The target is a DUF4325 domain-containing protein from Hyphomicrobiales.

Target sequence: MRTLSIATDFSRYPGPRYRRNGEFSGQAFREEKLIPALKEVQASGEVLIVILDDVAGYGSSFLEEAFGGLIREGFSEADLKRHLRIEAHTSRFKHHKKRAETYVADAAARSLLPKP

Starting antibody Fv, with heavy (HC) and light (LC) chains each numbered sequentially: VH: EVQLVESGGGLVQPGGSLRLSCAASGFIFSSSYMNWVRQAPGKGLEWVGEIATSKNSYTTHYAESVKGRFTISRDDSKNSLYLQMNSLKTEDTAVYYCARPGYVLLLSSGPYNRFYPWGQGTTVTVSS VL: DIVMTQTPLSLSVTPGQPASISCKSSQSVVNDGTPIDVNWVLQKPGQSPQRLIYETSNRVSGVPDRFSGSGSGTDFTLKISRVEAEDVGVYYCMQDNYLLTFGQGTKLEIK

Backbone model:
Amino acid sequence: MRTLSIATDFSRYPGPRYRRNGEFSGQAFREEKLIPALKEVQASGEVLIVILDDVAGYGSSFLEEAFGGLIREGFSEADLKRHLRIEAHTSRFKHHKKRAETYVADAAARSLLPKP
Amino acid sequence: EVQLVESGGGLVQPGGSLRLSCAASGFIFSSSYMNWVRQAPGKGLEWVGEIATSKNSYTTHYAESVKGRFTISRDDSKNSLYLQMNSLKTEDTAVYYCARPGYVLLLSSGPYNRFYPWGQGTTVTVSS
Amino acid sequence: DIVMTQTPLSLSVTPGQPASISCKSSQSVVNDGTPIDVNWVLQKPGQSPQRLIYETSNRVSGVPDRFSGSGSGTDFTLKISRVEAEDVGVYYCMQDNYLLTFGQGTKLEIK
Repeated sequence: MRTLSIATDFSRYPGPRYRRNGEFSGQAFREEKLIPALKEVQASGEVLIVILDDVAGYGSSFLEEAFGGLIREGFSEADLKRHLRIEAHTSRFKHHKKRAETYVADAAARSLLPKP
Repeated sequence: EVQLVESGGGLVQPGGSLRLSCAASGFIFSSSYMNWVRQAPGKGLEWVGEIATSKNSYTTHYAESVKGRFTISRDDSKNSLYLQMNSLKTEDTAVYYCARPGYVLLLSSGPYNRFYPWGQGTTVTVSS
Repeated sequence: DIVMTQTPLSLSVTPGQPASISCKSSQSVVNDGTPIDVNWVLQKPGQSPQRLIYETSNRVSGVPDRFSGSGSGTDFTLKISRVEAEDVGVYYCMQDNYLLTFGQGTKLEIK
């Protein structure tokens, strides 16, 4: 079991969707922290716990890029169920957990649609 | 206070060249992607191109309408953004803005997102 | 390229009445499957553009709460619950998921 805290391991001030949109983006978090940690726990058969607490706040685009972006990077929903847990321990952040889980599910559903 | 100030516009003949500048202040310019956006008279906004930071190798991207003719560069030591415009066409007549399309949180007072204003623009007229 | 299409292209509104502007994107996702986010930008007469709404529904700090954004998929809306004289100008929707593209603009005037 491995823990990744956004507040302590990345930023207390999560930013926009992309690096081009500003600092501490969902793209930067996904590429620099989330995917490397997730690959390690996949290789070892462990679970990665991502903790959402103790940041100033989250935009929907940050969470969608970080977590929905895992599907776009080739992780299956089944892989994520086995190796990833998204946690929020305080009431202030519990709705962000639900949002992040929904973004994974929505991204997976979109991956089944014809591309334009 | 965040400021973006464009300069270098003017009247130029078709086929000519012009170099625009944008002076930035009030934010960490070197950590920010920057954009050029233009507005032809009586028309809407059109994106011209972007330039990344040094961490992203200063990669540039351009609208198809200007690709091969326009070059975006930056000098982080001078907090300055540039647009070199070559082989100008009458269709390039516009007010040119430098812009930062993203946002940054205010660290001192909590989780506010702040979008920087666009500059005031500089006018380029391409006319025979 | 992602095309953003606004309707109407012009509005004439009595002060205090609501206004609504529609924006349609040519696709619901960019090429990698990321859903489209829409920003709303206002250009007041003689001024530079300023962002009102980011990430479809979030107001920029300092923007009055009479402005609201909504939408998903390809369909996005900016609403002004009670138009005031200071709201005149041209409103653009913009996507910044893949580079930047703008709608044609909607001119808001007071009747």

All structures and binding outcomes here are computed, not measured.

## Trial 1: Around the target's arginines

HC Y33 packs against target R20, HC E50 salt-bridges it, LC T34 contacts target R17 and R72, and HC P111 has no steady partner. Will HC Y33F, E50R and P111I with LC T34R keep, gain or lose binding?

They likely lose a great deal, and no reliable pose emerges. Both new arginines could be repelled by the target's own.

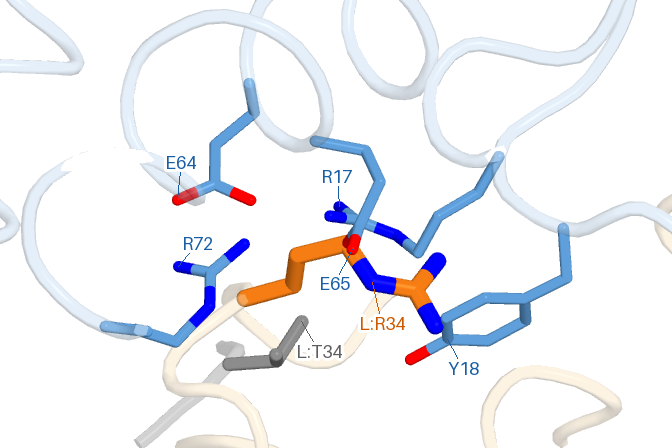
LC T34R overlaid on the earlier pose, with the old side chain gray, the new orange, and target residues including R17 and R72 blue. Only one of the repeated predictions is pictured each time, with dashes for its possible hydrogen bonds; a bond that most other predictions lack is treated as absent in the text.

## Trial 2: Two glancing contacts

LC N31 grazes target K115, and LC L99 grazes target R20. Should we expect LC N31Y and L99N to change binding?

No, predicted binding stays about the same, so the starting design stands. Neither replacement makes steady contact, suggesting these positions contribute little.

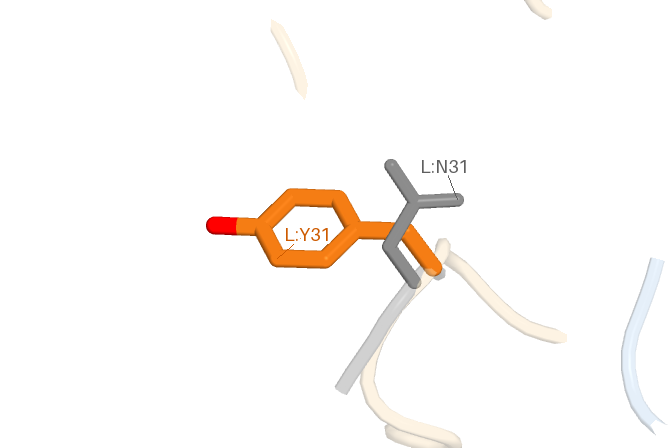
LC N31Y, with no target residue close enough to draw.

## Trial 3: Changes in three loops

HC N56 and L106 lack steady contacts, while LC T34 rests against target R17 and hydrogen-bonds to target R72. Should we worry about HC N56Y and L106D with LC T34G?

No, predicted binding improves, making this the best design so far. HC Y56 packs against and hydrogen-bonds to target R19, and the backbones of LC G34 and D96 bond to target Y18 and N21, respectively. HC D106 stays unengaged. Tyrosine probably adds reach, while glycine may let its loop settle closer.

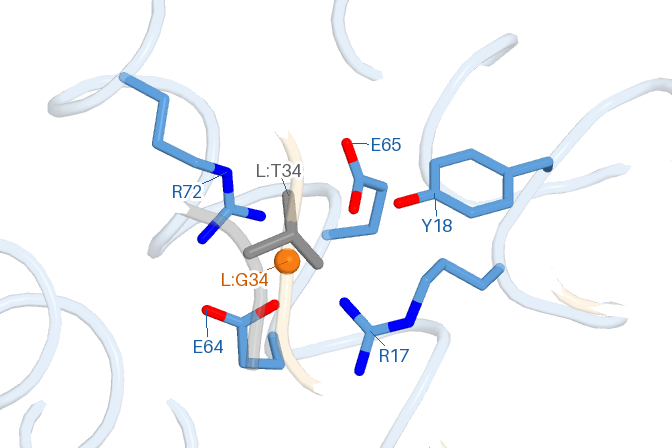
LC T34G near target R17, Y18 and R72.

## Trial 4: Moving acidic side chains

LC D32 salt-bridges target K115, LC E55 hydrogen-bonds to target S61, LC Y98 lies against target R20, and HC P101 brushes target R20 and N21. Do LC D32W, E55H and Y98E with HC P101S make the binder stickier?

No, it is predicted to be far less sticky. Losing those polar partners may matter, but there is no dependable pose to check.

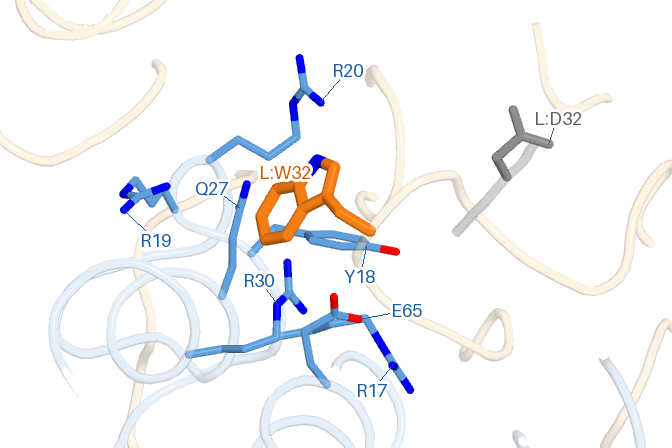
LC D32W overlaid on the earlier pose, near target R17, Y18 and R19.

## Trial 5: Adding bulk, changing charge

HC E50 pairs with target R20, HC Y103 contacts target G15 and P16, LC V30 skims target Y18, and LC P35 meets target E64. Are HC E50Q and Y103W with LC V30M and P35R expected to keep, gain or lose binding?

Expect a large loss. The pose is uncertain, though neutral glutamine cannot preserve the salt bridge, and the larger residues may crowd the interface.

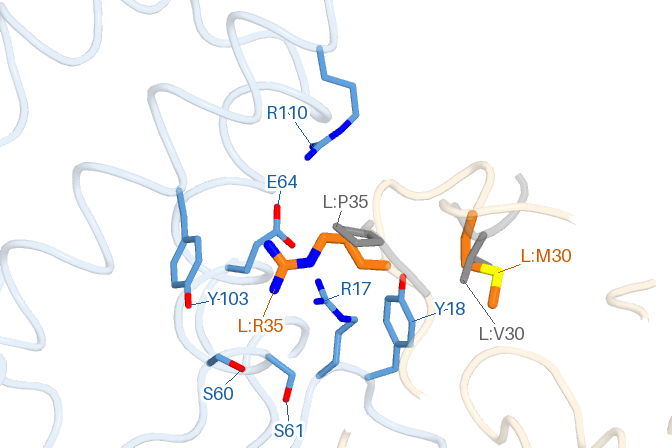
LC P35R and V30M overlaid on the earlier pose, near target R17, Y18 and E64.

## Trial 6: Trading aromatic rings

HC Y33 sits against target R20, and HC L107 against target Y13. Would HC Y33I and L107Y leave binding intact?

No, the prediction worsens, with no trustworthy pose. Isoleucine may miss the flat face that tyrosine offers arginine, but either mutation could be responsible.

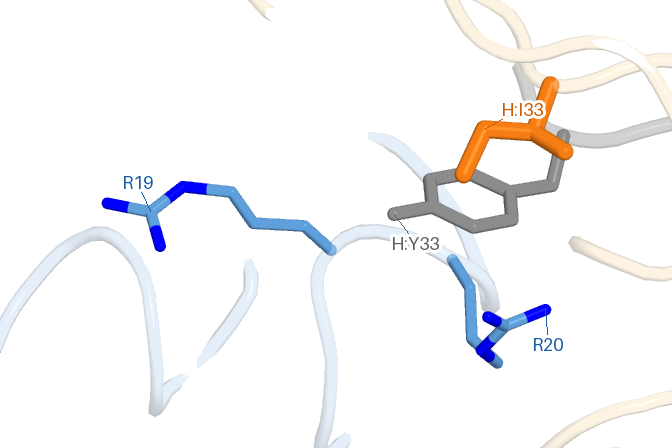
HC Y33I beside target R19 and R20.

## Trial 7: Two new charges

HC L105 packs against target Y13, and LC G33 brushes target Y18 and R72. Are HC L105K and LC G33D cause for concern?

Yes, binding is predicted to worsen. HC K105 only grazes target E23, LC D33 only grazes target R72, and HC Y103 loses its hydrogen bond to target G15. Charged lysine is probably a poorer partner than leucine for target Y13.

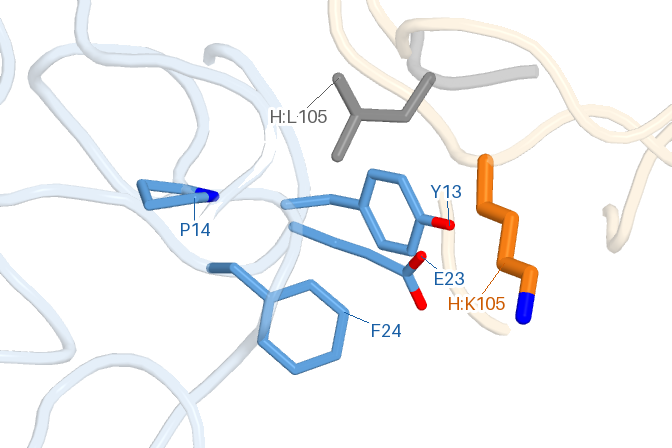
HC L105K near target Y13, E23 and F24.

## Trial 8: Mostly similar shapes

HC L107 meets target Y13, and LC P35 meets target E64. The LC D96 backbone bonds to target N21, while LC N97 skims target Y18 and R20. Does HC L107F with LC P35S, D96N and N97T make a stickier binder?

No, a less sticky one is predicted. HC F107 and LC N96 keep their contacts, LC T97 stays peripheral, and LC S35 disengages. The pose shifts, gaining some contacts but breaking salt bridges from HC K55 to target E32 and LC D37 to target R17, which may explain the decline.

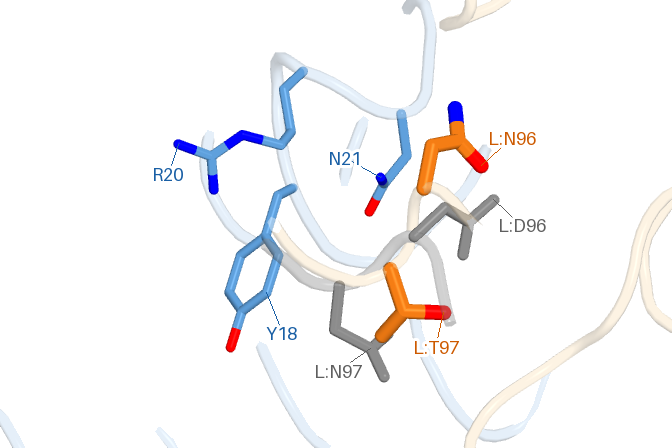
LC N97T and D96N beside target Y18, R20 and N21.

## Trial 9: Relocating an aspartate

LC D32 still pairs with target K115, and LC Y98 rests on target R20. Will LC D32G and Y98D keep, gain or lose binding?

They likely gain it, and both join the best design so far. LC G32 gives up the salt bridge and LC D98 merely brushes target R20. However, LC P35 now engages target R17 and Y18, and LC N97 hydrogen-bonds to target N21, so the benefit may come through neighbors.

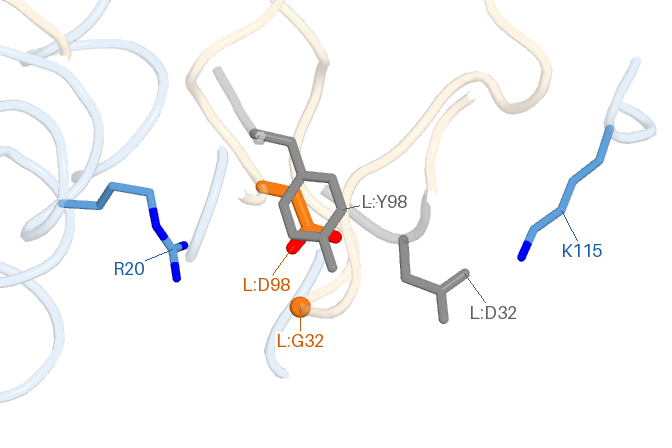
LC Y98D and D32G with target R20 and K115.

## Trial 10: Swapping neighbors

LC D96 and N97 bond to target N21, the latter also touching target Y18. HC P111 grazes target A56, and HC Y116 has no steady contact. Should LC D96N and N97D with HC P111Y and Y116A change binding?

Yes, the prediction improves, and all four carry forward. LC N96 adds packing against target R20, and the LC D97 backbone bonds to it. Neither HC replacement makes steady contact. Elsewhere, HC Y56 and Y112 gain hydrogen bonds, while LC D37 loses its salt bridge. The relocated charge may suit this basic patch, though LC D96N did not rescue trial 8.

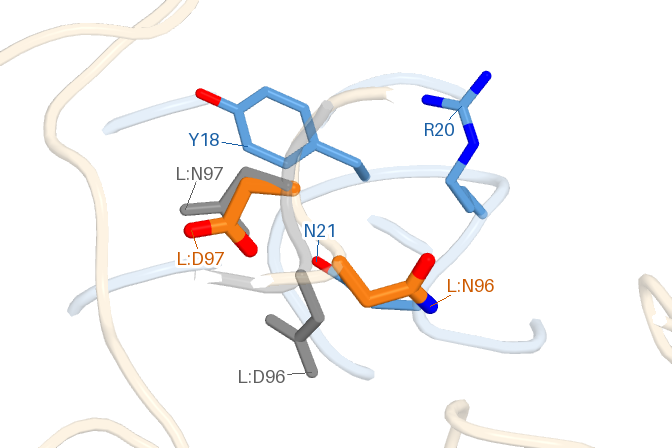
LC N97D and D96N beside target Y18, R20 and N21.

## Trial 11: Larger rings

HC Y33 lies against target R19 and R20, HC E50 salt-bridges target R20, HC L105 meets target Y13, and LC G32 skims target R72. Should we fear for binding with HC Y33W, E50W and L105V plus LC G32Y?

Yes, it is predicted to fall sharply. Both tryptophans touch target R20, HC V105 meets target Y13 and F24, and LC Y32 stays peripheral. But the pose shifts and the salt bridge disappears, suggesting that packing cannot replace charge pairing here.

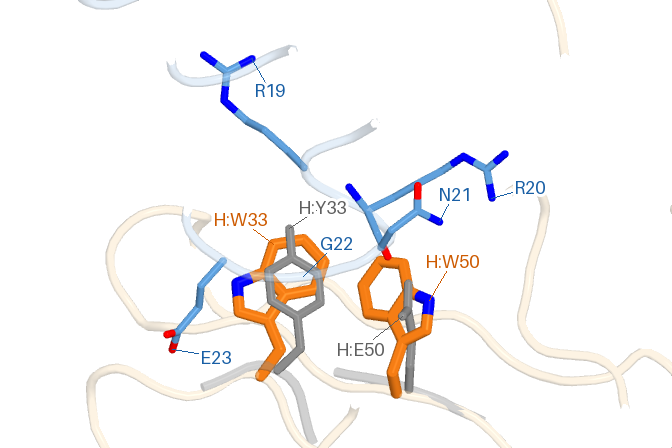
HC Y33W and E50W near target R19 and R20, with the old binder overlaid on the new pose.

## Trial 12: Revisiting LC 34 and 96

The LC G34 backbone bonds to target Y18 and E65, and LC N96 contacts target R20 and N21. Do the reversions LC G34T and N96D make the binder stickier?

No, far less sticky, by prediction. LC T34 regains target R17 and R72 but loses those backbone bonds, and LC D96 stops packing against target R20. Either loss could outweigh a new salt bridge from HC R100 to target E23.

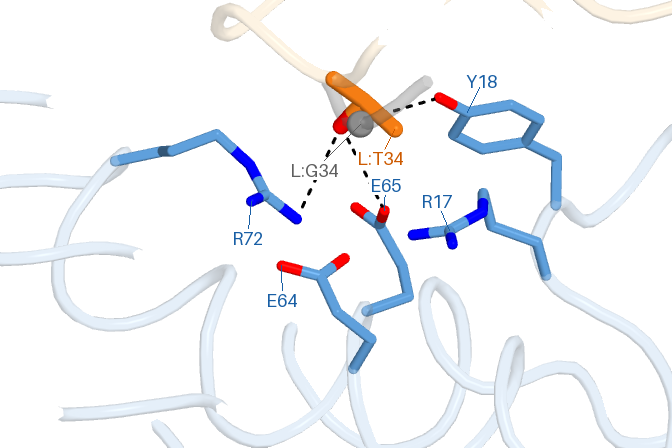
LC G34T near target Y18, E65 and R72.

## Trial 13: Revisiting LC 32 and 97

LC G32 brushes target R72, while LC D97 contacts target Y18 and R20. Would LC G32D and D97N leave binding intact?

No, modelled binding weakens. LC D32 does not recover its salt bridge, and LC N97 keeps target Y18 but lacks the backbone bond to target R20, a plausible cause.

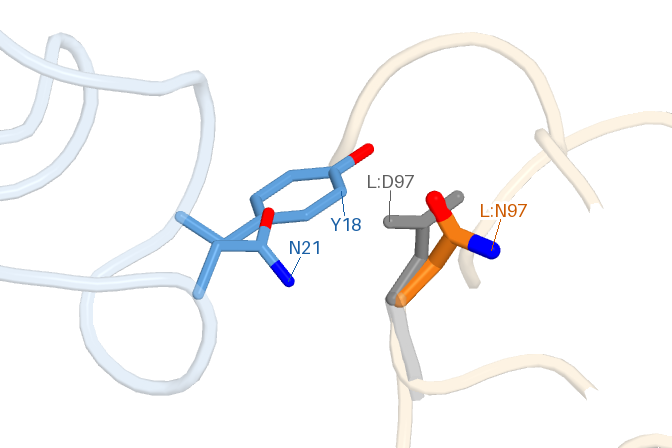
LC D97N beside target Y18 and N21.

## Trial 14: Two asparagines and a ring

HC Y56 hydrogen-bonds to target R19 and E32, HC V104 lacks steady contact, and LC D98 grazes target R20. Should HC Y56N and V104F with LC D98N worry us?

Yes, weaker binding is expected. HC N56 scarcely reaches target R19, while contacts at the other two positions are unchanged, making the lost tyrosine the likeliest cause.

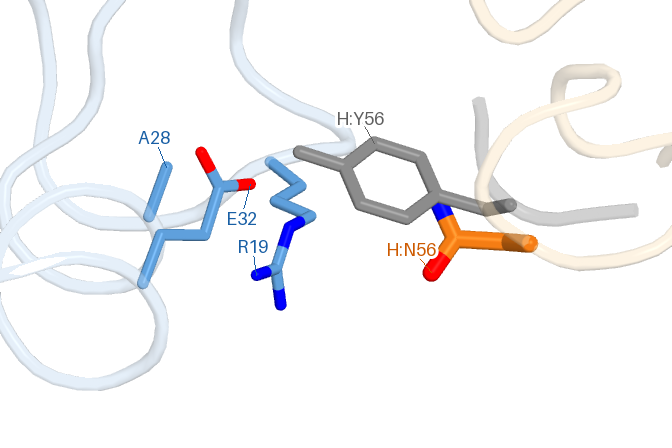
HC Y56N near target R19, A28 and E32.

## What this target wants

The best design comes from trial 10 and includes the mutations of trials 3 and 9. It is predicted to bind far better than the start, with moderate confidence in its interface.

Final sequence: VH: EVQLVESGGGLVQPGGSLRLSCAASGFIFSSSYMNWVRQAPGKGLEWVGEIATSKYSYTTHYAESVKGRFTISRDDSKNSLYLQMNSLKTEDTAVYYCARPGYVLDLSSGYYNRFAPWGQGTTVTVSS VL: DIVMTQTPLSLSVTPGQPASISCKSSQSVVNGGGPIDVNWVLQKPGQSPQRLIYETSNRVSGVPDRFSGSGSGTDFTLKISRVEAEDVGVYYCMQNDDLLTFGQGTKLEIK

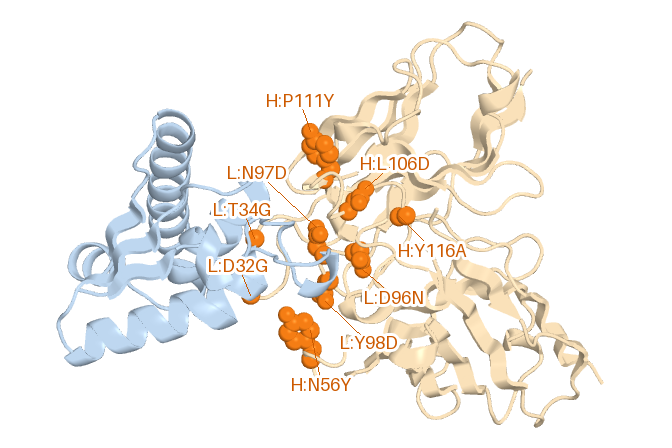
The final complex, with the target pale blue, the binder pale orange and mutated side chains as orange spheres.

The predictions favor surrounding target R19 and R20 with an acid at HC 50 and tyrosines at HC 33 and 56, while HC K55 pairs with target E32. Leucines at HC 105 and 107 and tyrosines at HC 103 and 112 cover target Y13 through P16. On the LC, they favor glycines at 32 to 34, whose stretch of backbone meets target Y18, E65 and R72, along with LC P35 against target R17 and LC N96, D97 and D98 near target R20.

They disfavor replacing HC E50, putting lysine at HC 105, or adding side chains to the LC glycine stretch. Because mutations always came in groups, each single-position preference remains an inference.